Designing a minibinder against a Knr4/Smi1-like protein

The binder covers a surface where helices meet strands on a Knr4/Smi1-like domain-containing protein from Streptomycetaceae. Leucine, isoleucine, methionine and aromatic side chains lie there among charged and polar ones.

Target sequence, possibly a single domain of the protein: MAAALRGGLTSTVVHVNDLEACFGQPRGYSTVDAWEELEAAVGPLPSDYKEFVAAYGPGVVGGFLHVLHPASAGHGMFEIMERMAPLYQELVPGPIPHPVFPSEPGMVQWAITVEGDACFLVPRPGGGWRIGVWFRQWAQWEEYEDSVPDWLLRQAGGTLVIDGLPLHVRGGFVPVD

Starting binder, 69 residues long: SGKFRERYNAMLNEDISPEEKIEASEELIEEFEELLAEVDPDDVEDVEELKQVITALKIVLEFLKILFQ

Backbone model:
Amino acid sequence: MAAALRGGLTSTVVHVNDLEACFGQPRGYSTVDAWEELEAAVGPLPSDYKEFVAAYGPGVVGGFLHVLHPASAGHGMFEIMERMAPLYQELVPGPIPHPVFPSEPGMVQWAITVEGDACFLVPRPGGGWRIGVWFRQWAQWEEYEDSVPDWLLRQAGGTLVIDGLPLHVRGGFVPVD
Amino acid sequence: SGKFRERYNAMLNEDISPEEKIEASEELIEEFEELLAEVDPDDVEDVEELKQVITALKIVLEFLKILFQ
């Protein structure tokens, strides 16, 4: 969906390669059956998120935000959720308002920052997902309606600036494993 | 208000290696757990801040171990 901007701006440039302009050429990544196992537990995840990580794999956005992948050895979603969920649950309900997988329903962690902020996919009651972020520095929770790729693109492009997430400063996507 | 969180954030903002941050986090967890055992339970703000900061430190420690081990 193209966002309408106030102030008489000329056209939104429709670019088939908006991700490539910000993050470089997609590399393709192993599409192992890890989605099948995860989705059997949590339900279908957003297709645009899955397409993004299938194209780019696990990696680091702006030298700051580590994007996870269920097939990754070093940035594995299952491994991180297994280790982290008990700690997140100590903050639930409270600074983190929703339960975390393996709770059912539960949020699925898709990214972390080098400073310990946590990015989740938050299940909606009627199906579908939102983005939720726990900002470690101030123990603050925010939710966003964006898809994962749009949320990342808006920050890399500077049209969304989130205090504590300096993704607009560095740009780029650096693959891991 | 915020004194334990301020120390924690100051440590994470230092220009030190991930391995040094792991060691510093372990030391702060131990110190804050000792403080939590000693704090007046009626000082609800300090009790809650220490609990949350200890958990947040443990979260960061696990991330550092996963990413840099």
């Amino acid at each position: 969906m193209a966002a309408a901007l106030r102030g008489g701006l000329t056209s939104t440039v429709v670019h088939v390669n908006d991700l490539e302009a910000c993050f470089g050429q997609p590399r393709g990544y192993s599409t192992v059956d890890a989605w099948e196992e995860l989705e059997a537990a949590v339900g279908p995840l957003p297709s645009d998120y899955k397409e993004f990580v299938a194209a780019y794999g696990p990696g680091v956005v702006g030298g700051f935000l580590h994007v996870l992948h269920p097939a990754s050895a070093g940035h594995g979603m299952f491994e991180i959720m297994e280790r982290m969920a008990p700690l997140y649950q100590e903050l639930v309900p409270g600074p983190i308002p929703h339960p975390v997988f393996p709770s059912e329903p539960g949020m699925v962690q898709w990214a972390i920052t080098v400073e310990g902020d946590a990015c989740f996919l938050v299940p909606r009651p009627g199906g579908g997902w939102r983005i939720g972020v726990w900002f470690r520095q101030w123990a603050q929770w925010e939710e966003y309606e964006d898809s994962v790729p749009d949320w990342l693109l808006r920050q890399a492009g500077g049209t969304l600036v989130i205090d504590g997430l300096p993704l607009h400063v560095r740009g780029g996507f650096v693959p891991v494993d | 208000s915020g004194k334990f969180r301020e120390r924690y954030n100051a440590m994470l903002n230092e220009d030190i290696s991930p391995e040094e941050k792991i060691e510093a986090s372990e030391e702060l967890i131990e110190e804050f757990e000792e403080l939590l055992a000693e704090v007046d339970p009626d000082d609800v703000e300090d009790v809650e801040e220490l609990k949350q900061v200890i958990t947040a430190l443990k979260i960061v420690l696990e991330f550092l171990k996963i990413l840099f081990q």

Binder helix 3 runs across target residues I80, M84, L87, Y88, L91, I112 and W134, while helix 1 meets the target's R136, Q137 and W138. All structures and binding effects described here come from computation, and none has been measured. Each variant carries one or two binder mutations and is compared with the working design, the best one so far.

1. T55→E/V60→M is expected to reduce affinity. In helix 3, T55 rests against target L87, E90 and L91 and hydrogen-bonds to E90. Glutamate keeps those neighbours but loses the bond, plausibly setting one negative charge against another. M60 reaches target E115, which valine only grazes. The two effects cannot be separated, and the starting design stays.

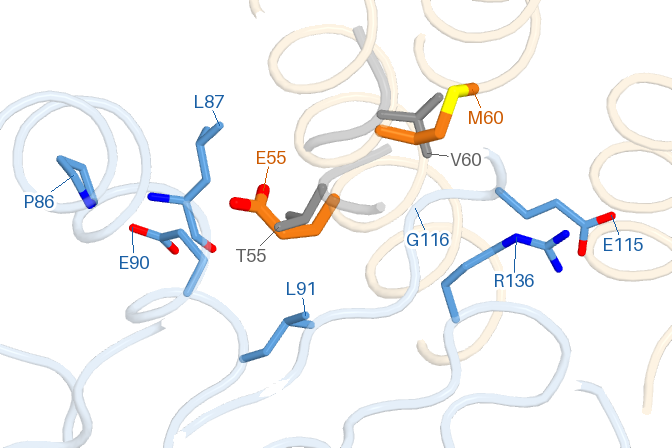
T55→E/V60→M near target L87, E90, L91 and E115, with old side chains gray, new ones orange and target residues blue. In every panel, a dashed line is a polar contact in that particular model; the text counts only contacts that most of the models share.

2. For N13→D, the predicted effect is positive. The helix 1 asparagine has only a faint contact with target E115, whereas aspartate forms a salt bridge with target R136. Adding a complementary charge with almost no change in size probably explains the gain, though binder F63 and F68 also pick up contacts. This becomes the working design.

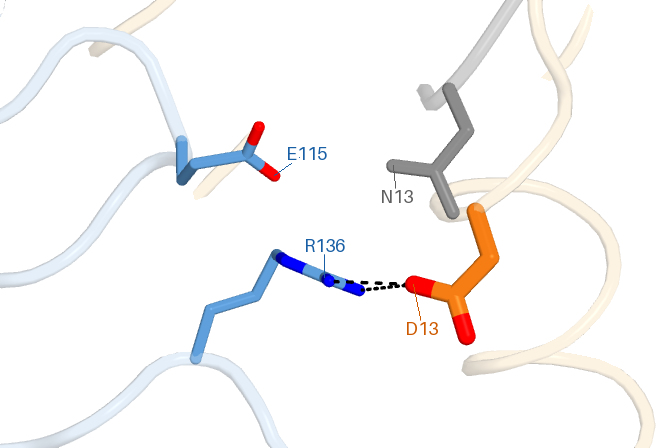
N13→D beside target E115 and R136.

3. I59→W/L67→M brings a large predicted loss. In helix 3, I59 sits among target M84, L87, Y88 and W134, and L67 lies against target H66 and I112. The variant cannot be placed reliably on the target, so its contacts are unknown. Tryptophan may be too bulky for the hydrophobic site, but the methionine could contribute. Neither is kept.

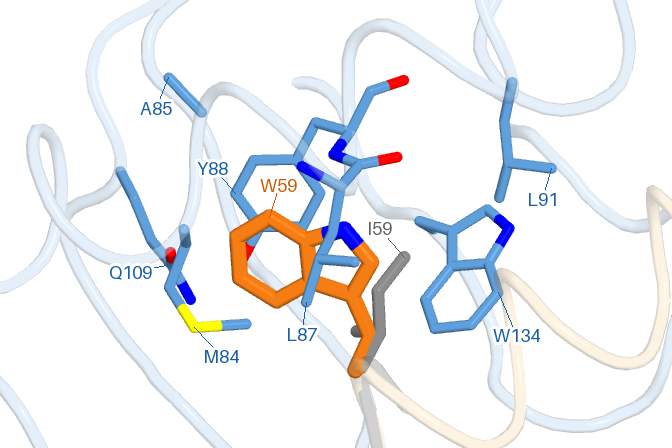
I59→W laid onto the earlier design's pose, among target M84, L87, Y88 and W134.

4. Y8→R/T55→S is predicted to be very harmful and is dropped. In helix 1, arginine preserves tyrosine's hydrogen bond to the backbone of target R136 but puts a positive charge beside that residue's own. Serine still bonds to target E90, yet without threonine's methyl group it loses packing against L87 and E90. Repulsion and a looser fit could both matter.

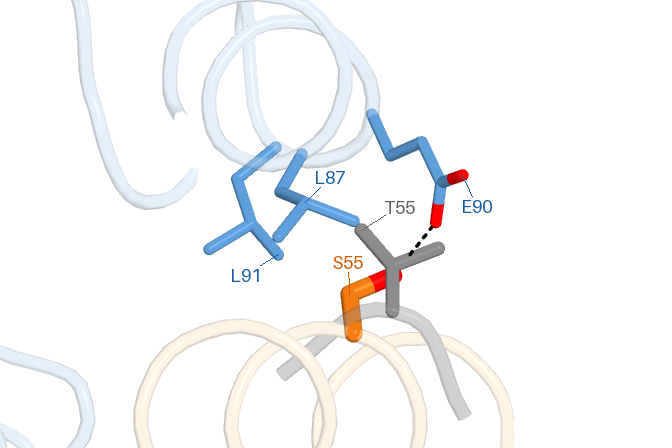
T55→S with target L87, E90 and L91.

5. Y8→Q is predicted to be harmless. Glutamine still lies against target R136 and hydrogen-bonds to it, replacing tyrosine's bond to the backbone. Binder N9 gains a bond to the backbone of target Q137, while binder D13 loses its salt bridge. The aromatic ring appears dispensable, but with no clear advantage to glutamine, Y8 remains.

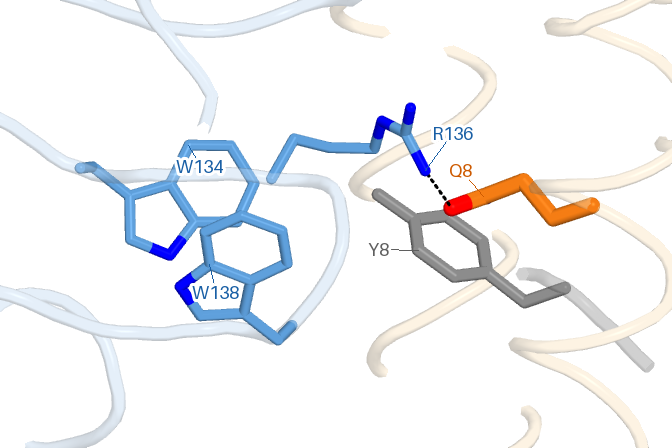
Y8→Q near target W134, R136 and W138.

6. N9→Y/L67→A is expected to reduce affinity sharply. Tyrosine settles against target Q137, where the helix 1 asparagine makes little contact. Alanine, however, loses leucine's contact with target I112 and scarcely reaches H66. Lost hydrophobic packing near the end of helix 3 is a likely cause, although it is not tested alone. Both mutations are discarded.

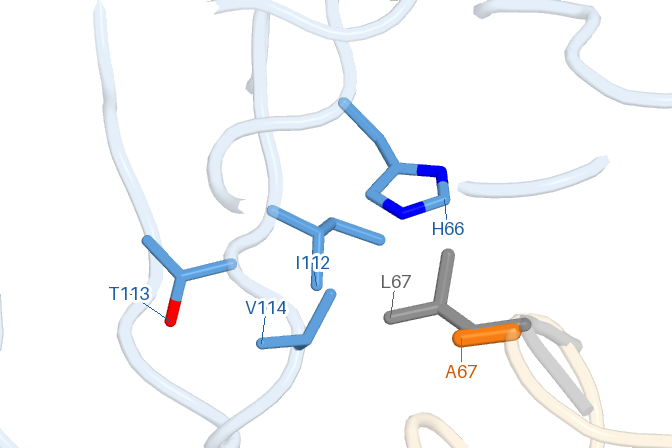
L67→A with target H66, I112 and V114.

7. The predicted effect of I59→R/L64→V is strongly negative, and the pair is set aside. No dependable bound arrangement emerges. Beforehand, binder L64 only brushes target V114, while I59 is surrounded by nonpolar and aromatic target side chains. The cost of burying a charge there makes arginine the likelier cause, without excluding valine.

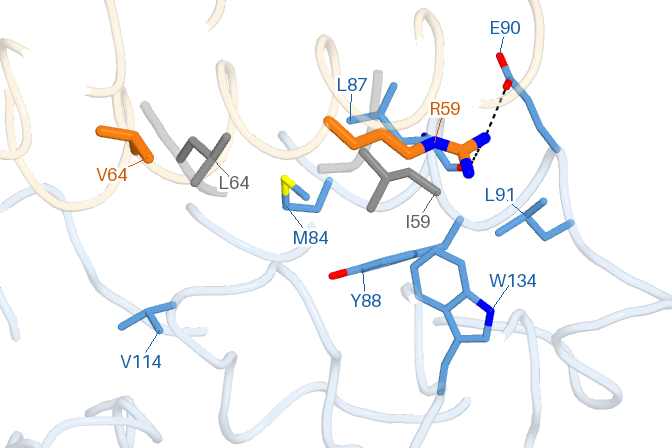
I59→R/L64→V with target M84, L87, Y88, V114 and W134.

8. R5→A/F63→N yields a predicted gain. In helix 3, F63 touches target M84, Y88, Q109, I112, G116 and A118. The smaller asparagine keeps the I112 contact and hydrogen-bonds to Y88 and Q109, suggesting that this pocket rewards a partner for its polar groups. In helix 1, A5 touches target W138 as arginine did. Binder K21 gains a salt bridge to target E115 and binder N9 bonds to the W138 backbone, while D13 loses its bridge. Neither mutation can take sole credit, and both join the working design.

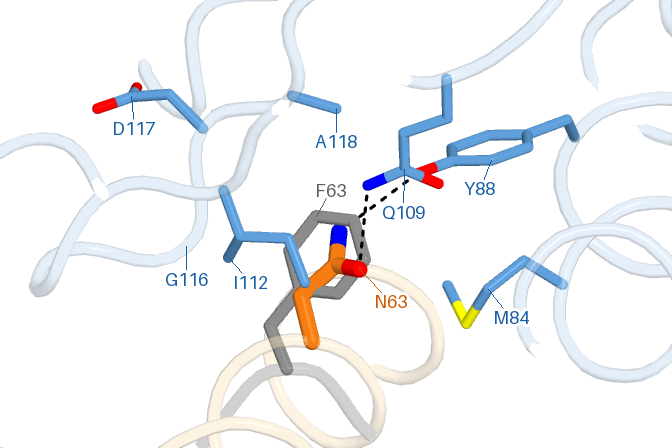
F63→N among target M84, Y88, Q109 and I112.

9. N9→D/K21→R leaves predicted affinity about the same. Aspartate keeps the hydrogen bond to the backbone of target W138, and arginine, in helix 2, keeps the salt bridge with target E115. Each seems to do its predecessor's job, and the working design is unchanged.

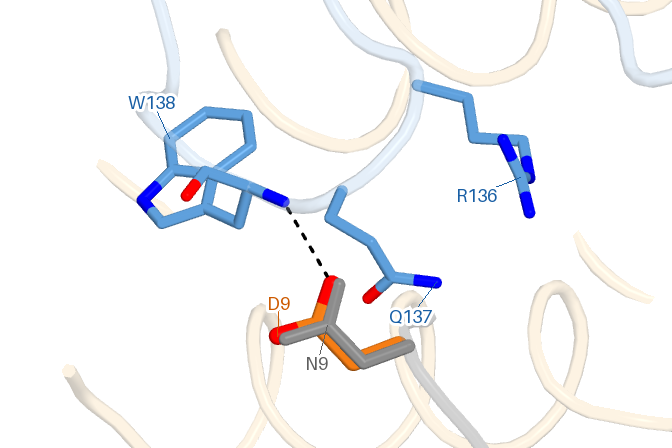
N9→D beside target R136, Q137 and W138.

10. Y8→W is predicted to be harmful. Tryptophan lies against target W134 and R136 but gives up tyrosine's bond to the R136 backbone and its contact with W138. Binder A5 and N9 also lose hold of W138, and the K21 salt bridge disappears. New contacts with R136 from binder N9, D13 and V60 apparently fail to compensate, so tyrosine stays.

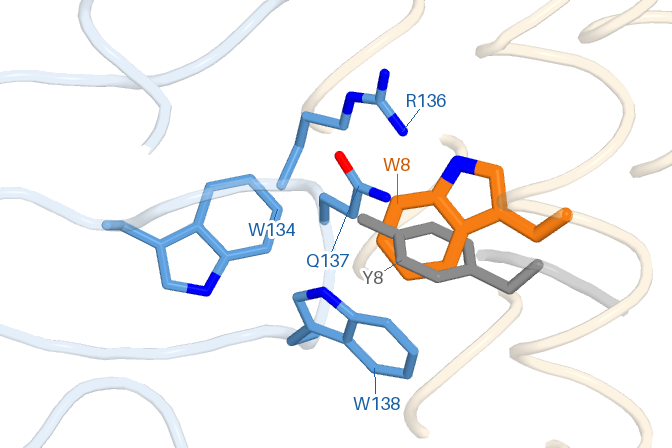
Y8→W with target W134, R136, Q137 and W138.

11. With L12→M/L64→N comes a predicted loss. Methionine retains the helix 1 leucine's contact with target R136 and adds E115. Position 64 shifts from target E115 and G116 to V114, whose backbone the asparagine hydrogen-bonds. Meanwhile, binder N63 loses its bond to target Q109, so the new contacts may come at a neighbour's expense. Neither mutation is retained.

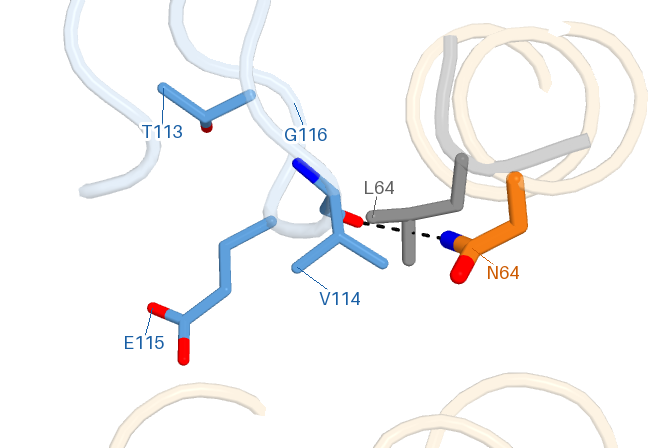
L64→N near target V114, E115 and G116.

12. The predicted effect of E62→Q/L67→I is neutral. Glutamine stays against target M84 but loses glutamate's salt bridge with R83 and its contact with L87. Isoleucine covers target H66 and I112 just as leucine does. Binder D13 regains its bridge to target R136, perhaps offsetting the lost one. The working design stands.

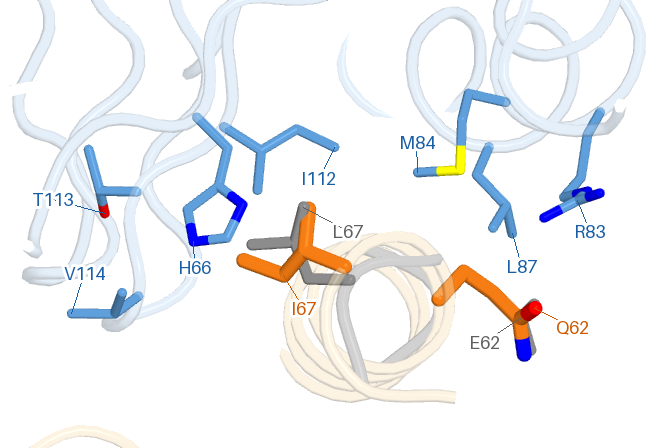
E62→Q/L67→I with target H66, R83, M84 and I112.

13. T55→M/V60→H is expected to reduce affinity and is not adopted. Methionine touches target L87, E90 and L91 but cannot supply threonine's hydrogen bond to E90. Histidine loses valine's contact with target W134 and makes only marginal ones instead. The missing E90 bond echoes variant 1, although position 60 changes in both cases too.

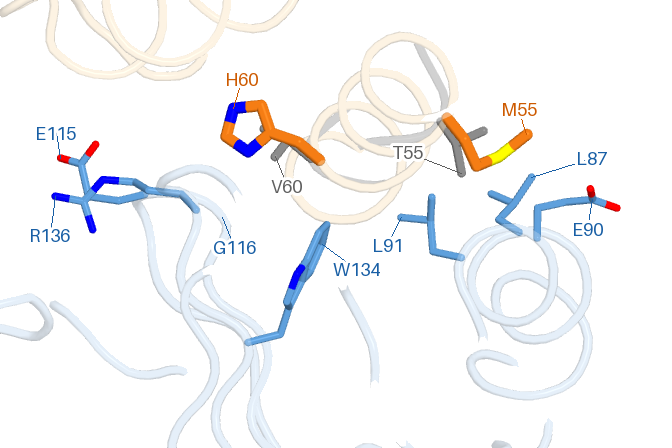
T55→M/V60→H near target L87, E90, L91 and W134.

14. For Y8→E/F68→Y, the predicted effect is negative. Glutamate forms a salt bridge with target R136, but tyrosine's backbone bond goes, as do the contacts of binder positions 5, 8, 9 and 52 with target W138. At the end of helix 3, Y68 only skims target V114, which phenylalanine rests against. The new charge pair apparently cannot repay these losses, and the variant is dropped.

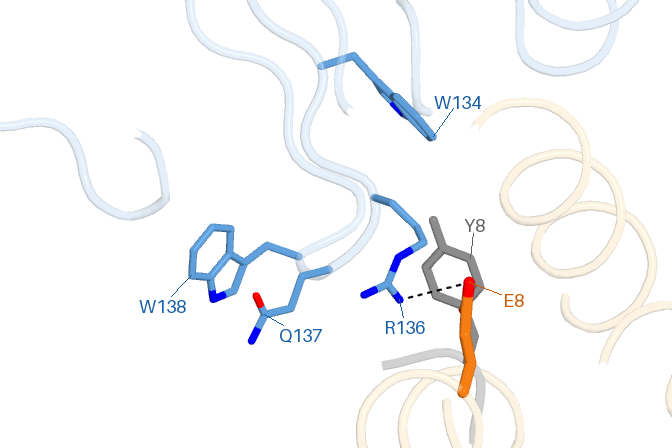
Y8→E beside target W134, R136 and W138.

15. K65→L makes essentially no predicted difference. Both side chains at this helix 3 position make only glancing contact with target R83, which probably explains why removing the positive charge matters so little. Lysine remains.

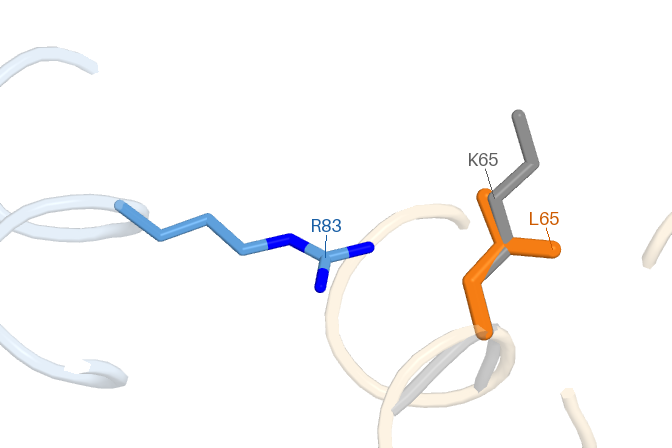
K65→L with target R83.

16. S1→R/K58→R is predicted to be harmless but is not carried forward. The binder's terminal serine hardly reaches target W138, and arginine there finds no lasting partner. In helix 3, R58 leans on target L87 as lysine does, presumably through the nonpolar stem both side chains share.

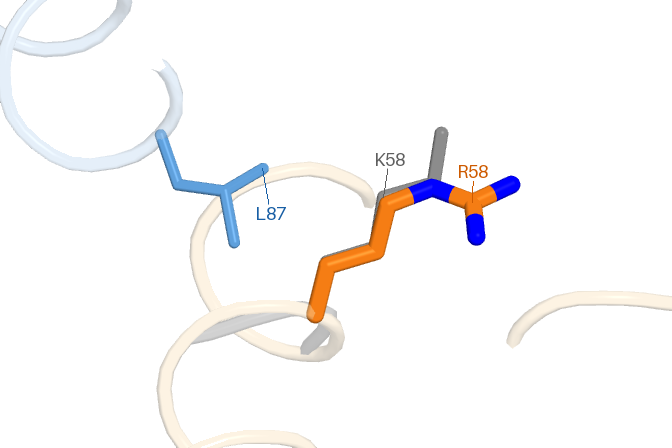
K58→R beside target L87.

17. A56→W is expected to leave affinity roughly unchanged. The helix 3 alanine touches target W134 and W138, whereas tryptophan touches L91, W134 and A139. Contacts with target W138 pass from binder Y8 and Q52 to E6 and N9. The interface seems to absorb the bulk by trading contacts, and alanine stays.

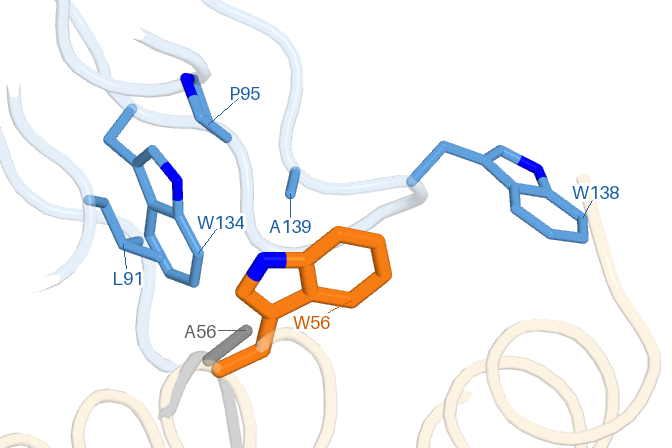
A56→W among target L91, W134, W138 and A139.

18. A56→Q has a neutral predicted effect. Like tryptophan, glutamine keeps target W134 and exchanges W138 for L91 and A139, while binder Q52 loses its contact with L91. This position appears to tolerate both size and polarity without benefiting from either. The mutation is not kept.

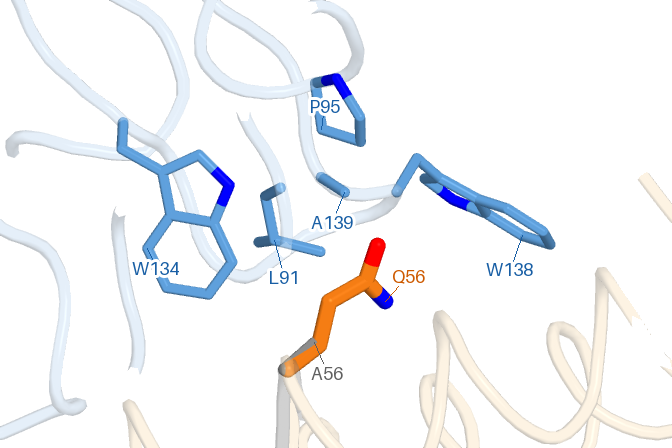
A56→Q among target L91, W134, W138 and A139.

The best design overall is variant 8, which carries R5→A/N13→D/F63→N. It shows a large predicted gain over the start, and its interface is modelled with confidence.

Final sequence: SGKFAERYNAMLDEDISPEEKIEASEELIEEFEELLAEVDPDDVEDVEELKQVITALKIVLENLKILFQ

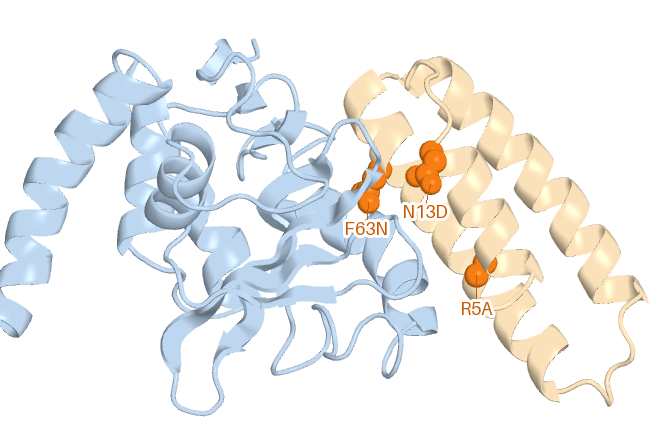
The whole final complex, with the target pale blue, the binder pale orange and the side chains of R5→A/N13→D/F63→N as orange spheres.

Along binder helix 3, the predictions favor medium-sized hydrophobic side chains interspersed with well-placed polar ones. Isoleucine suits position 59, against target L87, Y88, L91 and W134, and leucine or isoleucine suits 67, against target H66 and I112. Binder T55 combines packing with a hydrogen bond to target E90, and N63 pairs with target Y88 and Q109. The paired mutations suggest keeping V60 and L64 and avoiding a bulky or charged residue at 59, alanine at 67 and replacement of T55, although none of these preferences is isolated.

In helix 1, the predictions favor an uncharged residue at 8 that hydrogen-bonds to target R136, either tyrosine or glutamine. Tryptophan is disfavored there, as are the pairs containing arginine or glutamate. Aspartate is preferred at 13, where it first bridges to target R136 and, in the final design, hydrogen-bonds to Q137. In helix 2, lysine or arginine at 21 complements target E115. Binder positions 1, 56, 58 and 65 tolerate the changes tried. Across this surface, extra contacts offer little predicted benefit when they displace the hydrogen bonds already in place.